The target is an ImmA/IrrE family metallo-endopeptidase from Bacillus methanolicus, or possibly one domain of it. The site lies across several strands, with a helix and loops at its edge, and the binder is a 63-residue miniprotein.

Target sequence: MKITYTQTYLEDFISNLYKNLGILKPDQISEDNIATKLGILFFRENGPPSHIRVCGVDAIYVDARDSPKKQREQFFHELCHVLRHVGNQSIIPLSLREWQEIDARRFTKCAAIPFEMVKDWDLRNDNIIQKASDTFCVTEELCKERLLQIRNRIYFNKLIC

Starting binder sequence: MSELLRRLRRSLTAAAERNGNLSVTMTRDPDGDEETSRFVFRYQGRTRALYLSDDGARLEELD

Computed backbone of the complex, before any changes:
Amino acid sequence: MKITYTQTYLEDFISNLYKNLGILKPDQISEDNIATKLGILFFRENGPPSHIRVCGVDAIYVDARDSPKKQREQFFHELCHVLRHVGNQSIIPLSLREWQEIDARRFTKCAAIPFEMVKDWDLRNDNIIQKASDTFCVTEELCKERLLQIRNRIYFNKLIC
Amino acid sequence: MSELLRRLRRSLTAAAERNGNLSVTMTRDPDGDEETSRFVFRYQGRTRALYLSDDGARLEELD
């Protein structure tokens, strides 16, 4: 059976971002390196994850009380807001806020596990969820969701995201 | 909004004290404004000064 995978627009955005940052392999995914190269201040502190933009200076916070895997997911979530969203979430309409959060959840999965980095994996392997979690340093719950999304898109070739 | 600025000021103050991965220097405001903190840092070959108070922020390019 011929394997076919057509990336979504969001996946193309992330692929171009990673190409420009020199990120080609899982072990090159580094929150500190990404933040530095993008000019984003990055803080690991006790407290809820957040982002701030002031006078053209961007900052991302992740919660130091959480595991490294959850902190990575928080980083990508806030990174999506910094890169793709405008407006203060406290004053924008609720429907726009909800859309931005949906976009951030999608972004997090795609940035954490890019298809190009797992394209040669045997996704039927019994331990594939744990292998992905260890390789990409994200929770098994995220791995389960992302790998299922990839498998479904391969099988049907016309998945609508 | 002033809560987010206070958080950023605290975070940058701590970073300046630690000499960690974030290269930032806290300096005096040359105008003597005690309520405004001044942080000098480098970003992609540029030197910037971020001035933070409880109610405002401004950015100055130093190169």
């Amino acid at each position: 059976m011929k394997i076919t995978y057509t990336q979504t627009y969001l996946e193309d955005f992330i692929s171009n971002l990673y190409k420009n940052l020199g990120i080609l392999k899982p072990d090159q995914i580094s929150e500190d390196n990404i933040a530095t190269k993008l000019g984003i201040l990055f803080f690991r502190e006790n407290g809820p994850p957040s982002h701030i933009r002031v006078c053209g200076v961007d900052a991302i916070y992740v919660d130091a009380r959480d595991s490294p895997k959850k902190q990575r997911e928080q980083f990508f979530h806030e990174l999506c807001h910094v890169l793709r969203h405008v407006g203060n979430q406290s004053i924008i309409p609720l429907s726009l806020r909800e859309w931005q959060e949906i976009d951030a959840r999608r972004f997090t999965k795609c940035a954490a596990i890019p298809f190009e980095m797992v394209k040669d994996w045997d996704l039927r392997n019994d331990n594939i969820i744990q292998k992905a979690s260890d390789t990409f340093c994200v929770t098994e719950e995220l791995c389960k969701e992302r790998l299922l999304q990839i498998r479904n898109r391969i099988y049907f070739n016309k998945l609508i995201c | 909004m002033s809560e987010l600025l206070r958080r950023l000021r605290r975070s940058l103050t701590a970073a300046a004290e630690r000499n960690g991965n974030l290269s930032v220097t806290m300096t005096r405001d040359p105008d003597g404004d005690e309520e405004t903190s001044r942080f000098v840092f480098r970003y992609q070959g540029r030197t910037r000064a971020l001035y933070l108070s409880d109610d405002g922020a401004r950015l100055e390019e130093l190169d």

Every structure and outcome described here is computed, and none comes from a binding measurement.

At the start, the binder's first helix lies across the target's strands. Its L4 rests on target I52, L5 on target V54, and L8 and L12 on target F43. Binder R7 forms a salt bridge with target E45, while binder S11 hydrogen bonds to target E45 and Y61. Nearby, binder Y43 and Q44 reach the target's backbone at L38 and K37, and binder L50 and L59 touch target V57. All replacements are in the binder, and each mutant is made from the running best and compared with it.

The first mutant, L8V/S11L, is predicted to bind worse. The binder settles into a different pose, with position 8 moving from target F43 to I52. Leucine at 11 cannot make the serine's hydrogen bonds to target E45 and Y61, and lies against target I52, V57 and A59 instead. These hydrophobic contacts apparently do not make up for the original arrangement.

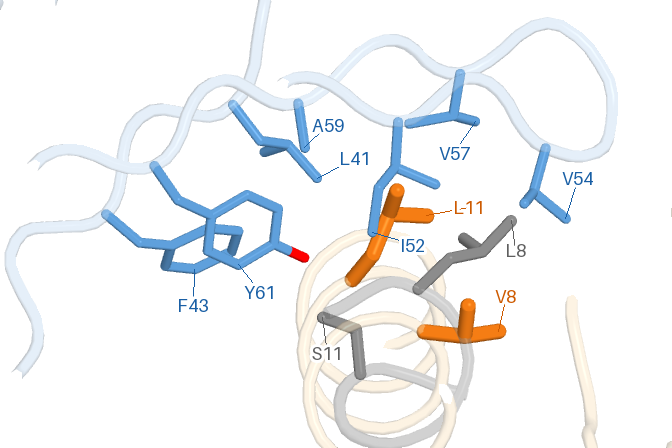
L8V/S11L near target F43, I52 and Y61, with the old binder laid onto the new pose, old side chains in gray, new ones in orange and target residues in blue. Dashes in these pictures mark polar contacts in a single prediction; the text goes by what most predictions agree on, which may be fewer bonds.

S11I/Y43V is predicted to impair binding severely, and no reliable pose emerges. Isoleucine removes the helix's hydroxyl beside target E45 and Y61. Valine, on the second strand, removes the tyrosine that hydrogen bonded to the backbone of target L38. Either loss could contribute.

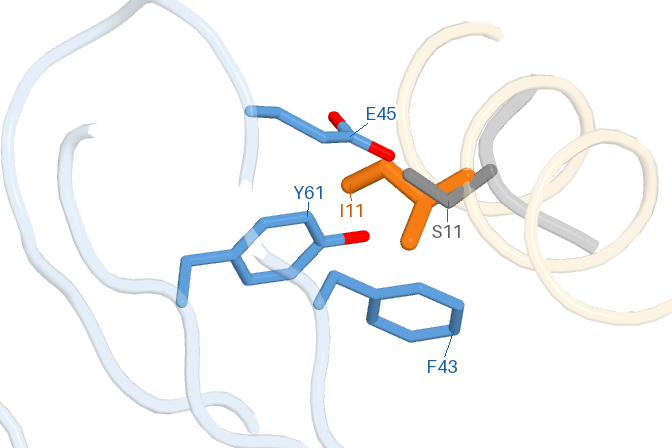
S11I laid onto the earlier design's pose, beside target F43, E45 and Y61.

With Q44H/L59Y, the modelled interface deteriorates. The histidine in the binder's loop shifts the hydrogen bond from the backbone of target K37 to that of T36, which binder Y43 now also reaches. On the fourth strand, tyrosine gives up the leucine's contact with target V57 and only grazes C55 and G56. That lost hydrophobic contact is one possible cost.

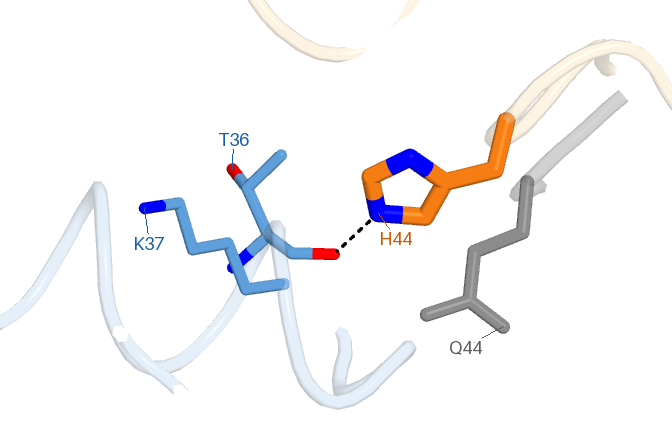
Q44H with target T36 and K37.

L5W/L8W is predicted to be strongly deleterious. The two helix leucines sat against target V54 and F43, and with tryptophans in their place the binder has no dependable placement. Two large rings may be more than the space between helix and strands can hold.

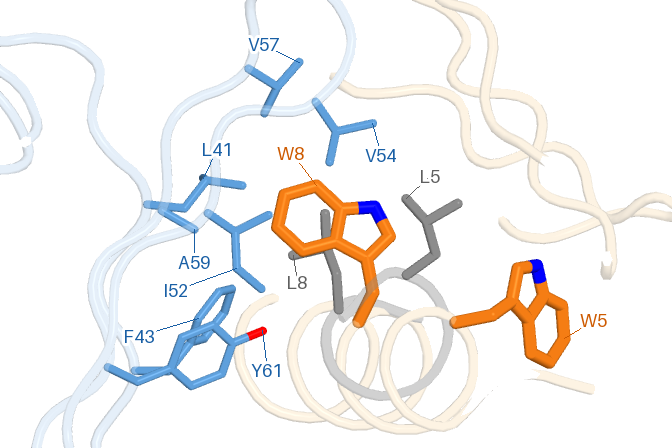
L5W/L8W facing target F43, I52 and V54.

S11F/Y43I is far inferior by the score, again without a credible pose. Phenylalanine puts a bulky nonpolar ring where serine bonded to target E45 and Y61, and isoleucine cannot make the tyrosine's hydrogen bond. Every hydrophobic replacement of binder S11 so far has fared poorly, though always alongside another change.

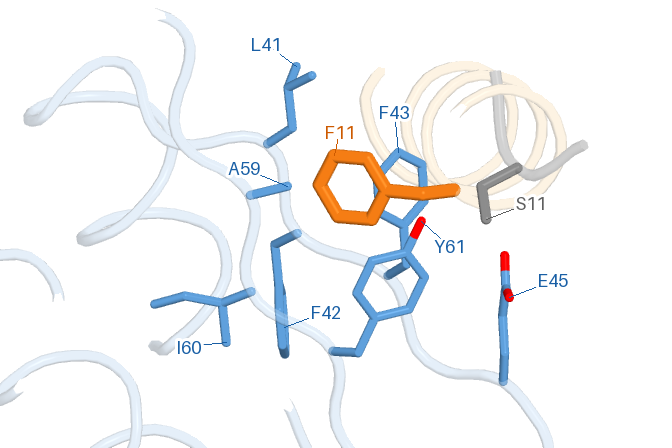
S11F laid onto the earlier design's pose, near target F43, E45 and Y61.

On the binder's fourth strand, A57F/L59Q is predicted to weaken binding greatly. The alanine only brushed target V54 and C55, and the leucine lay against target V57. The mutant's pose is too uncertain to interpret, but crowding by the ring and a polar amide facing valine are both plausible problems.

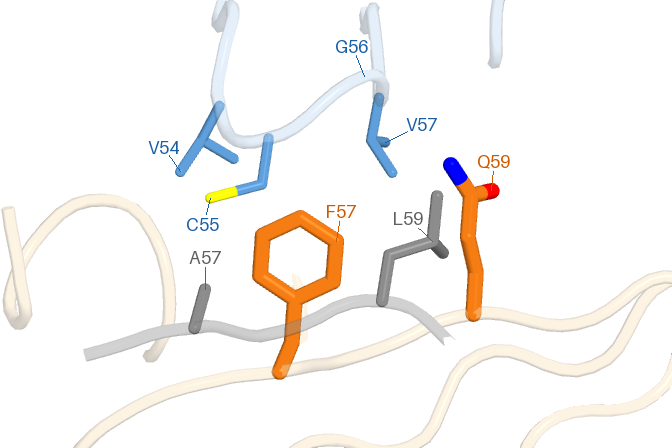
A57F/L59Q beside target V54, C55 and V57.

L8I/L12W is predicted to bind much worse. Both helix leucines covered target F43, and no convincing complex forms after they are replaced. Isoleucine branches closer to the backbone and tryptophan is much larger, so the fit around that ring may depend on shape as well as hydrophobicity.

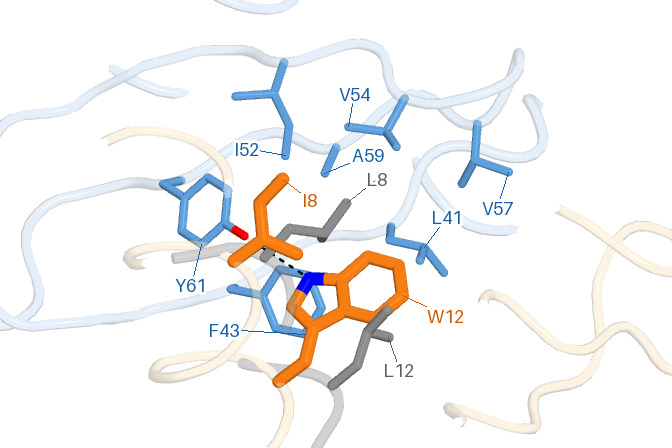
L8I/L12W around target L41 and F43.

Y43T/R48Q is predicted to be neutral. Threonine loses the tyrosine's contacts with target L38 and G39, and glutamine loses the arginine's faint touch on target G56. Neither new residue makes a lasting contact. Binder Y43 therefore seems dispensable, which points suspicion toward position 11 in the earlier pairs that changed both.

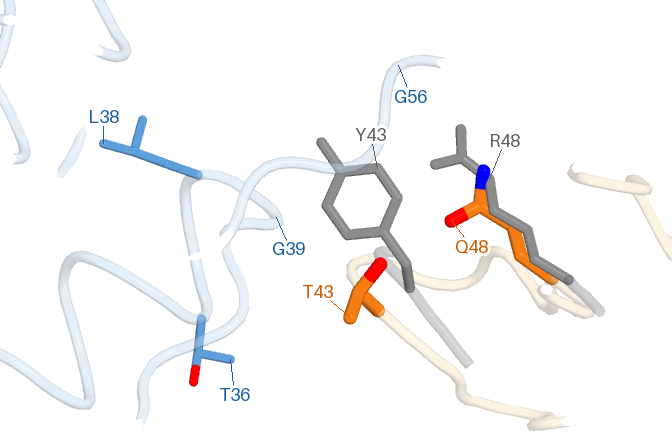
Y43T/R48Q near target L38, G39 and G56.

The modelled interface deteriorates with L12F/L50V. At helix position 12, phenylalanine meets target L41 where leucine met F43, and the shorter valine on the third strand hardly reaches target V57. Binder L22 also leaves target L41, and binder L59 leaves V57. New contacts elsewhere, including binder M1 on target V54, do not seem to offset this looser packing.

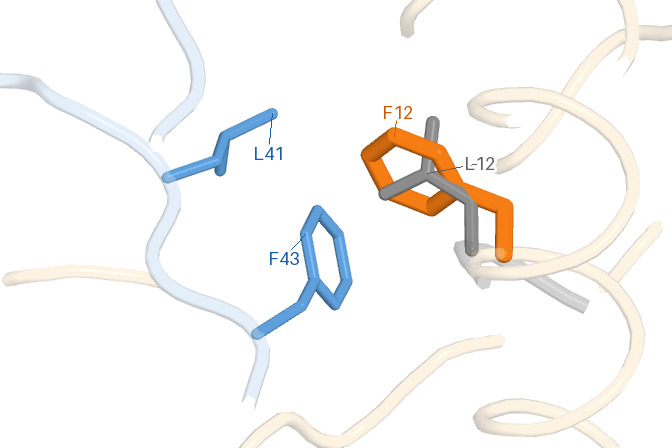
L12F with target L41 and F43.

L4M/R7D leaves predicted binding about unchanged. Methionine keeps the helix's contact with target I52. Aspartate, however, loses the arginine's salt bridge to target E45 and its hydrogen bonds to target S50 and the P48 backbone. The contacts do not explain why this costs so little, a reminder that a salt bridge in a model need not be essential.

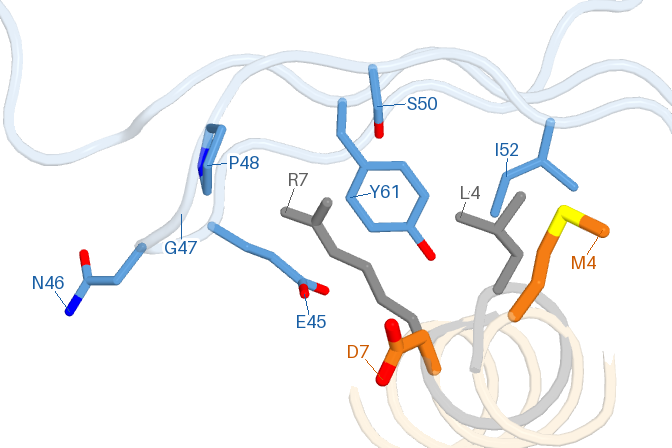
L4M/R7D near target E45, S50, I52 and Y61.

L4D/Y43L is predicted to improve binding greatly, and it becomes the running best. Aspartate still touches target I52, and its charge may suit a position near the helix's amino terminus. Leucine at 43 gives up the tyrosine's hydrogen bond but reaches target L41 while staying on G39. Binder L8 also gains target V54 and binder Q44 gains target L38, although binder L50 slips off V57. Better hydrophobic packing at L41 is a reasonable explanation, but neither replacement is tested alone.

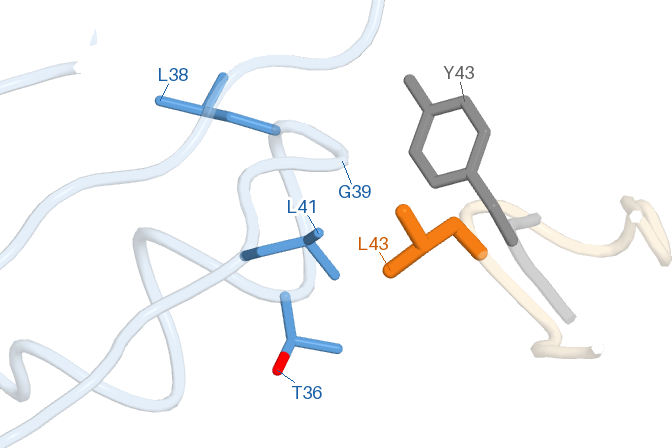
Y43L among target T36, L38, G39 and L41.

On this new background, L8P/R58S is predicted to be highly deleterious, and the pose becomes unreliable. Binder L8 lay on target F43 and V54, whereas R58 on the fourth strand scarcely met target C55. Proline is the likelier cause, since it removes that packing and tends to break a helix.

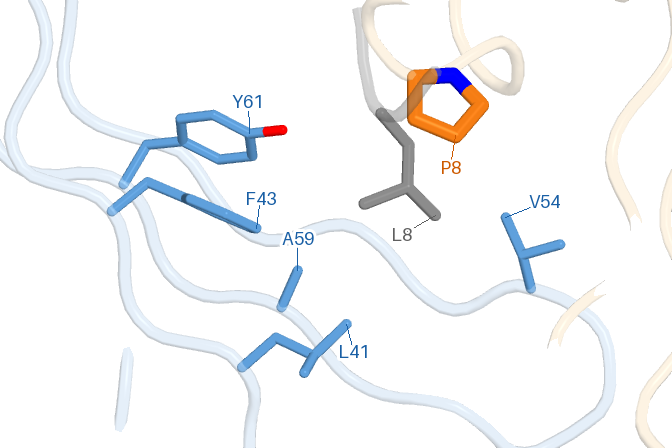
L8P laid onto the earlier design's pose, near target F43 and V54.

P30S/Q44G is predicted to be beneficial and takes over as the running best, keeping L4D/Y43L. Position 30, on the first strand, has no persistent target contact before or after. Glycine at 44 trades the glutamine's hydrogen bonds to target K37 and L38 for a backbone-to-backbone bond with target T36. Binder L43 now touches T36 too, binder L12 reaches target L41, and binder R48 bonds to the backbone of target G39. Glycine may let the loop sit closer, though an indirect effect of P30S cannot be excluded.

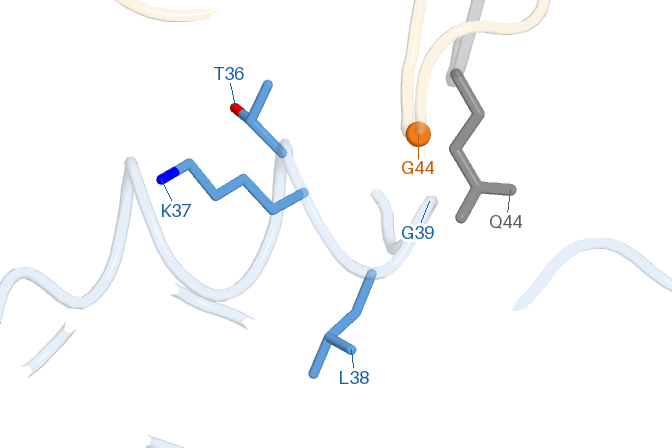
Q44G alongside target T36, K37, L38 and G39.

L43W/L59F is predicted to impair binding sharply. Tryptophan keeps the leucine's contacts with target T36, G39 and L41 and adds I40, while phenylalanine stays on target V57. Yet binder G44 loses its bond to T36, and binder L8 moves from target V54 to V57. The larger rings probably nudge the binder out of its close fit.

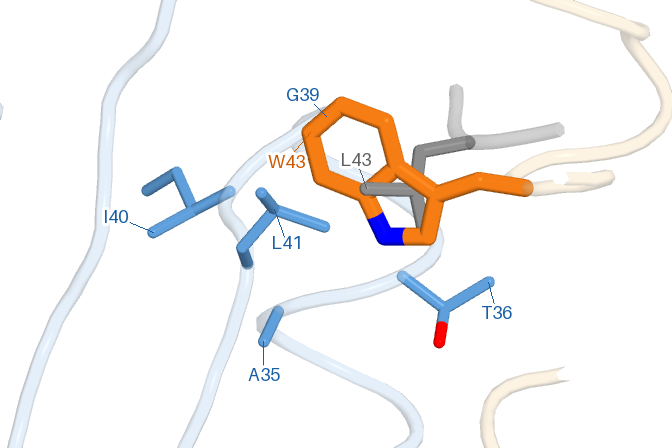
L43W among target T36, G39, I40 and L41.

With L8F/S11D, the modelled interface deteriorates greatly. Phenylalanine extends position 8's contacts from target F43 and V54 to L41, I52 and A59. Aspartate keeps the serine's hydrogen bond to target Y61 but brings a negative charge close to target E45, a likely source of repulsion. Binder R7 also loses its links to target E45 and S50, and binder D4 leaves target I52.

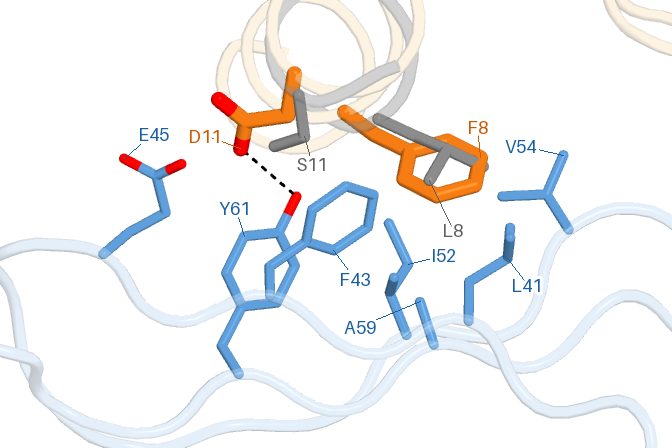
L8F/S11D with target F43, E45, V54 and Y61.

G44A/R48G is predicted to bind far worse. Alanine preserves the loop's backbone bond to target T36, but glycine at 48 loses the arginine's bond to target G39. Binder L8 and L12 also come away from target V54 and L41. Arginine was replaceable earlier, before it made this bond, so its value may depend on the background. Glycine could also destabilize the third strand, or alanine strain the loop.

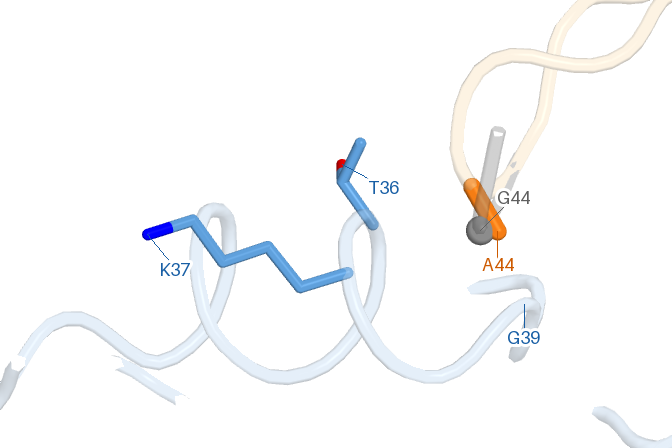
G44A beside target T36, K37 and G39.

L8F/S11T is inferior by the score. Phenylalanine again spreads over the target's hydrophobic strands, while binder D4 loses target I52, binder L12 loses L41 and binder N21 loses its bond to target D32. Threonine keeps the serine's hydrogen bond to target E45 but not the one to Y61. This mutant differs from L8F/S11D only at position 11 and suffers less, which suggests that a neutral hydroxyl suits E45 better than a carboxylate does.

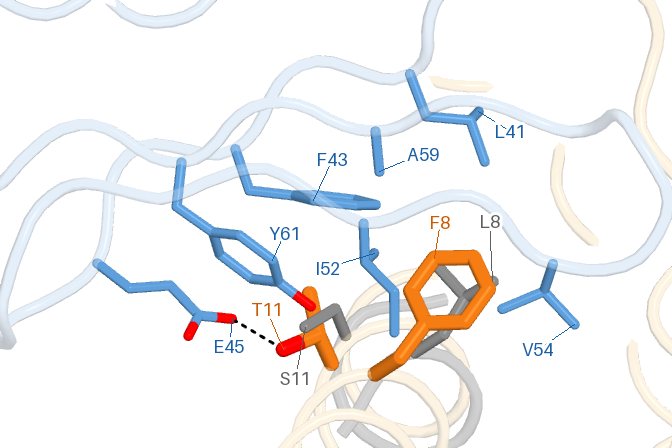
L8F/S11T with target F43, E45, V54 and Y61.

The best design overall carries L4D/P30S/Y43L/Q44G. It is predicted to bind far better than the starting binder, and its interface is modelled with confidence.

Final binder sequence: MSEDLRRLRRSLTAAAERNGNLSVTMTRDSDGDEETSRFVFRLGGRTRALYLSDDGARLEELD

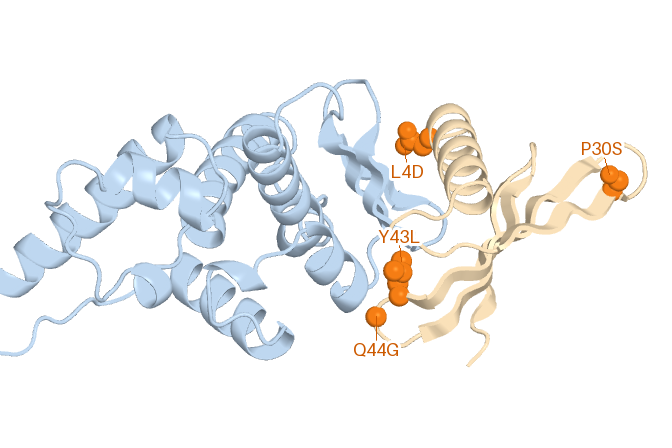
The final complex, with the target in pale blue, the binder in pale orange and the side chains that differ from the start as orange spheres.

For this target, the predictions favor medium-sized aliphatic side chains over its hydrophobic strands. Binder L8 and L12, supported by L22, cover the patch formed by target L41, F43 and V54, while binder L50 and L59 meet target V57. Beside target E45 and Y61, they favor a small, neutral hydroxyl at binder position 11, with serine the best seen. At the edge formed by target T36 and G39, the preferred combination is binder L43, a flexible G44 and an R48 that reaches the target's backbone. Binder positions 4 and 7 appear more tolerant.

The predictions argue against large aromatic replacements at the packing positions, proline within the helix, and hydrophobic or acidic residues at position 11. Because the replacements come in pairs, these preferences remain inferences, but they point toward side chains that fit closely without displacing their neighbours' contacts.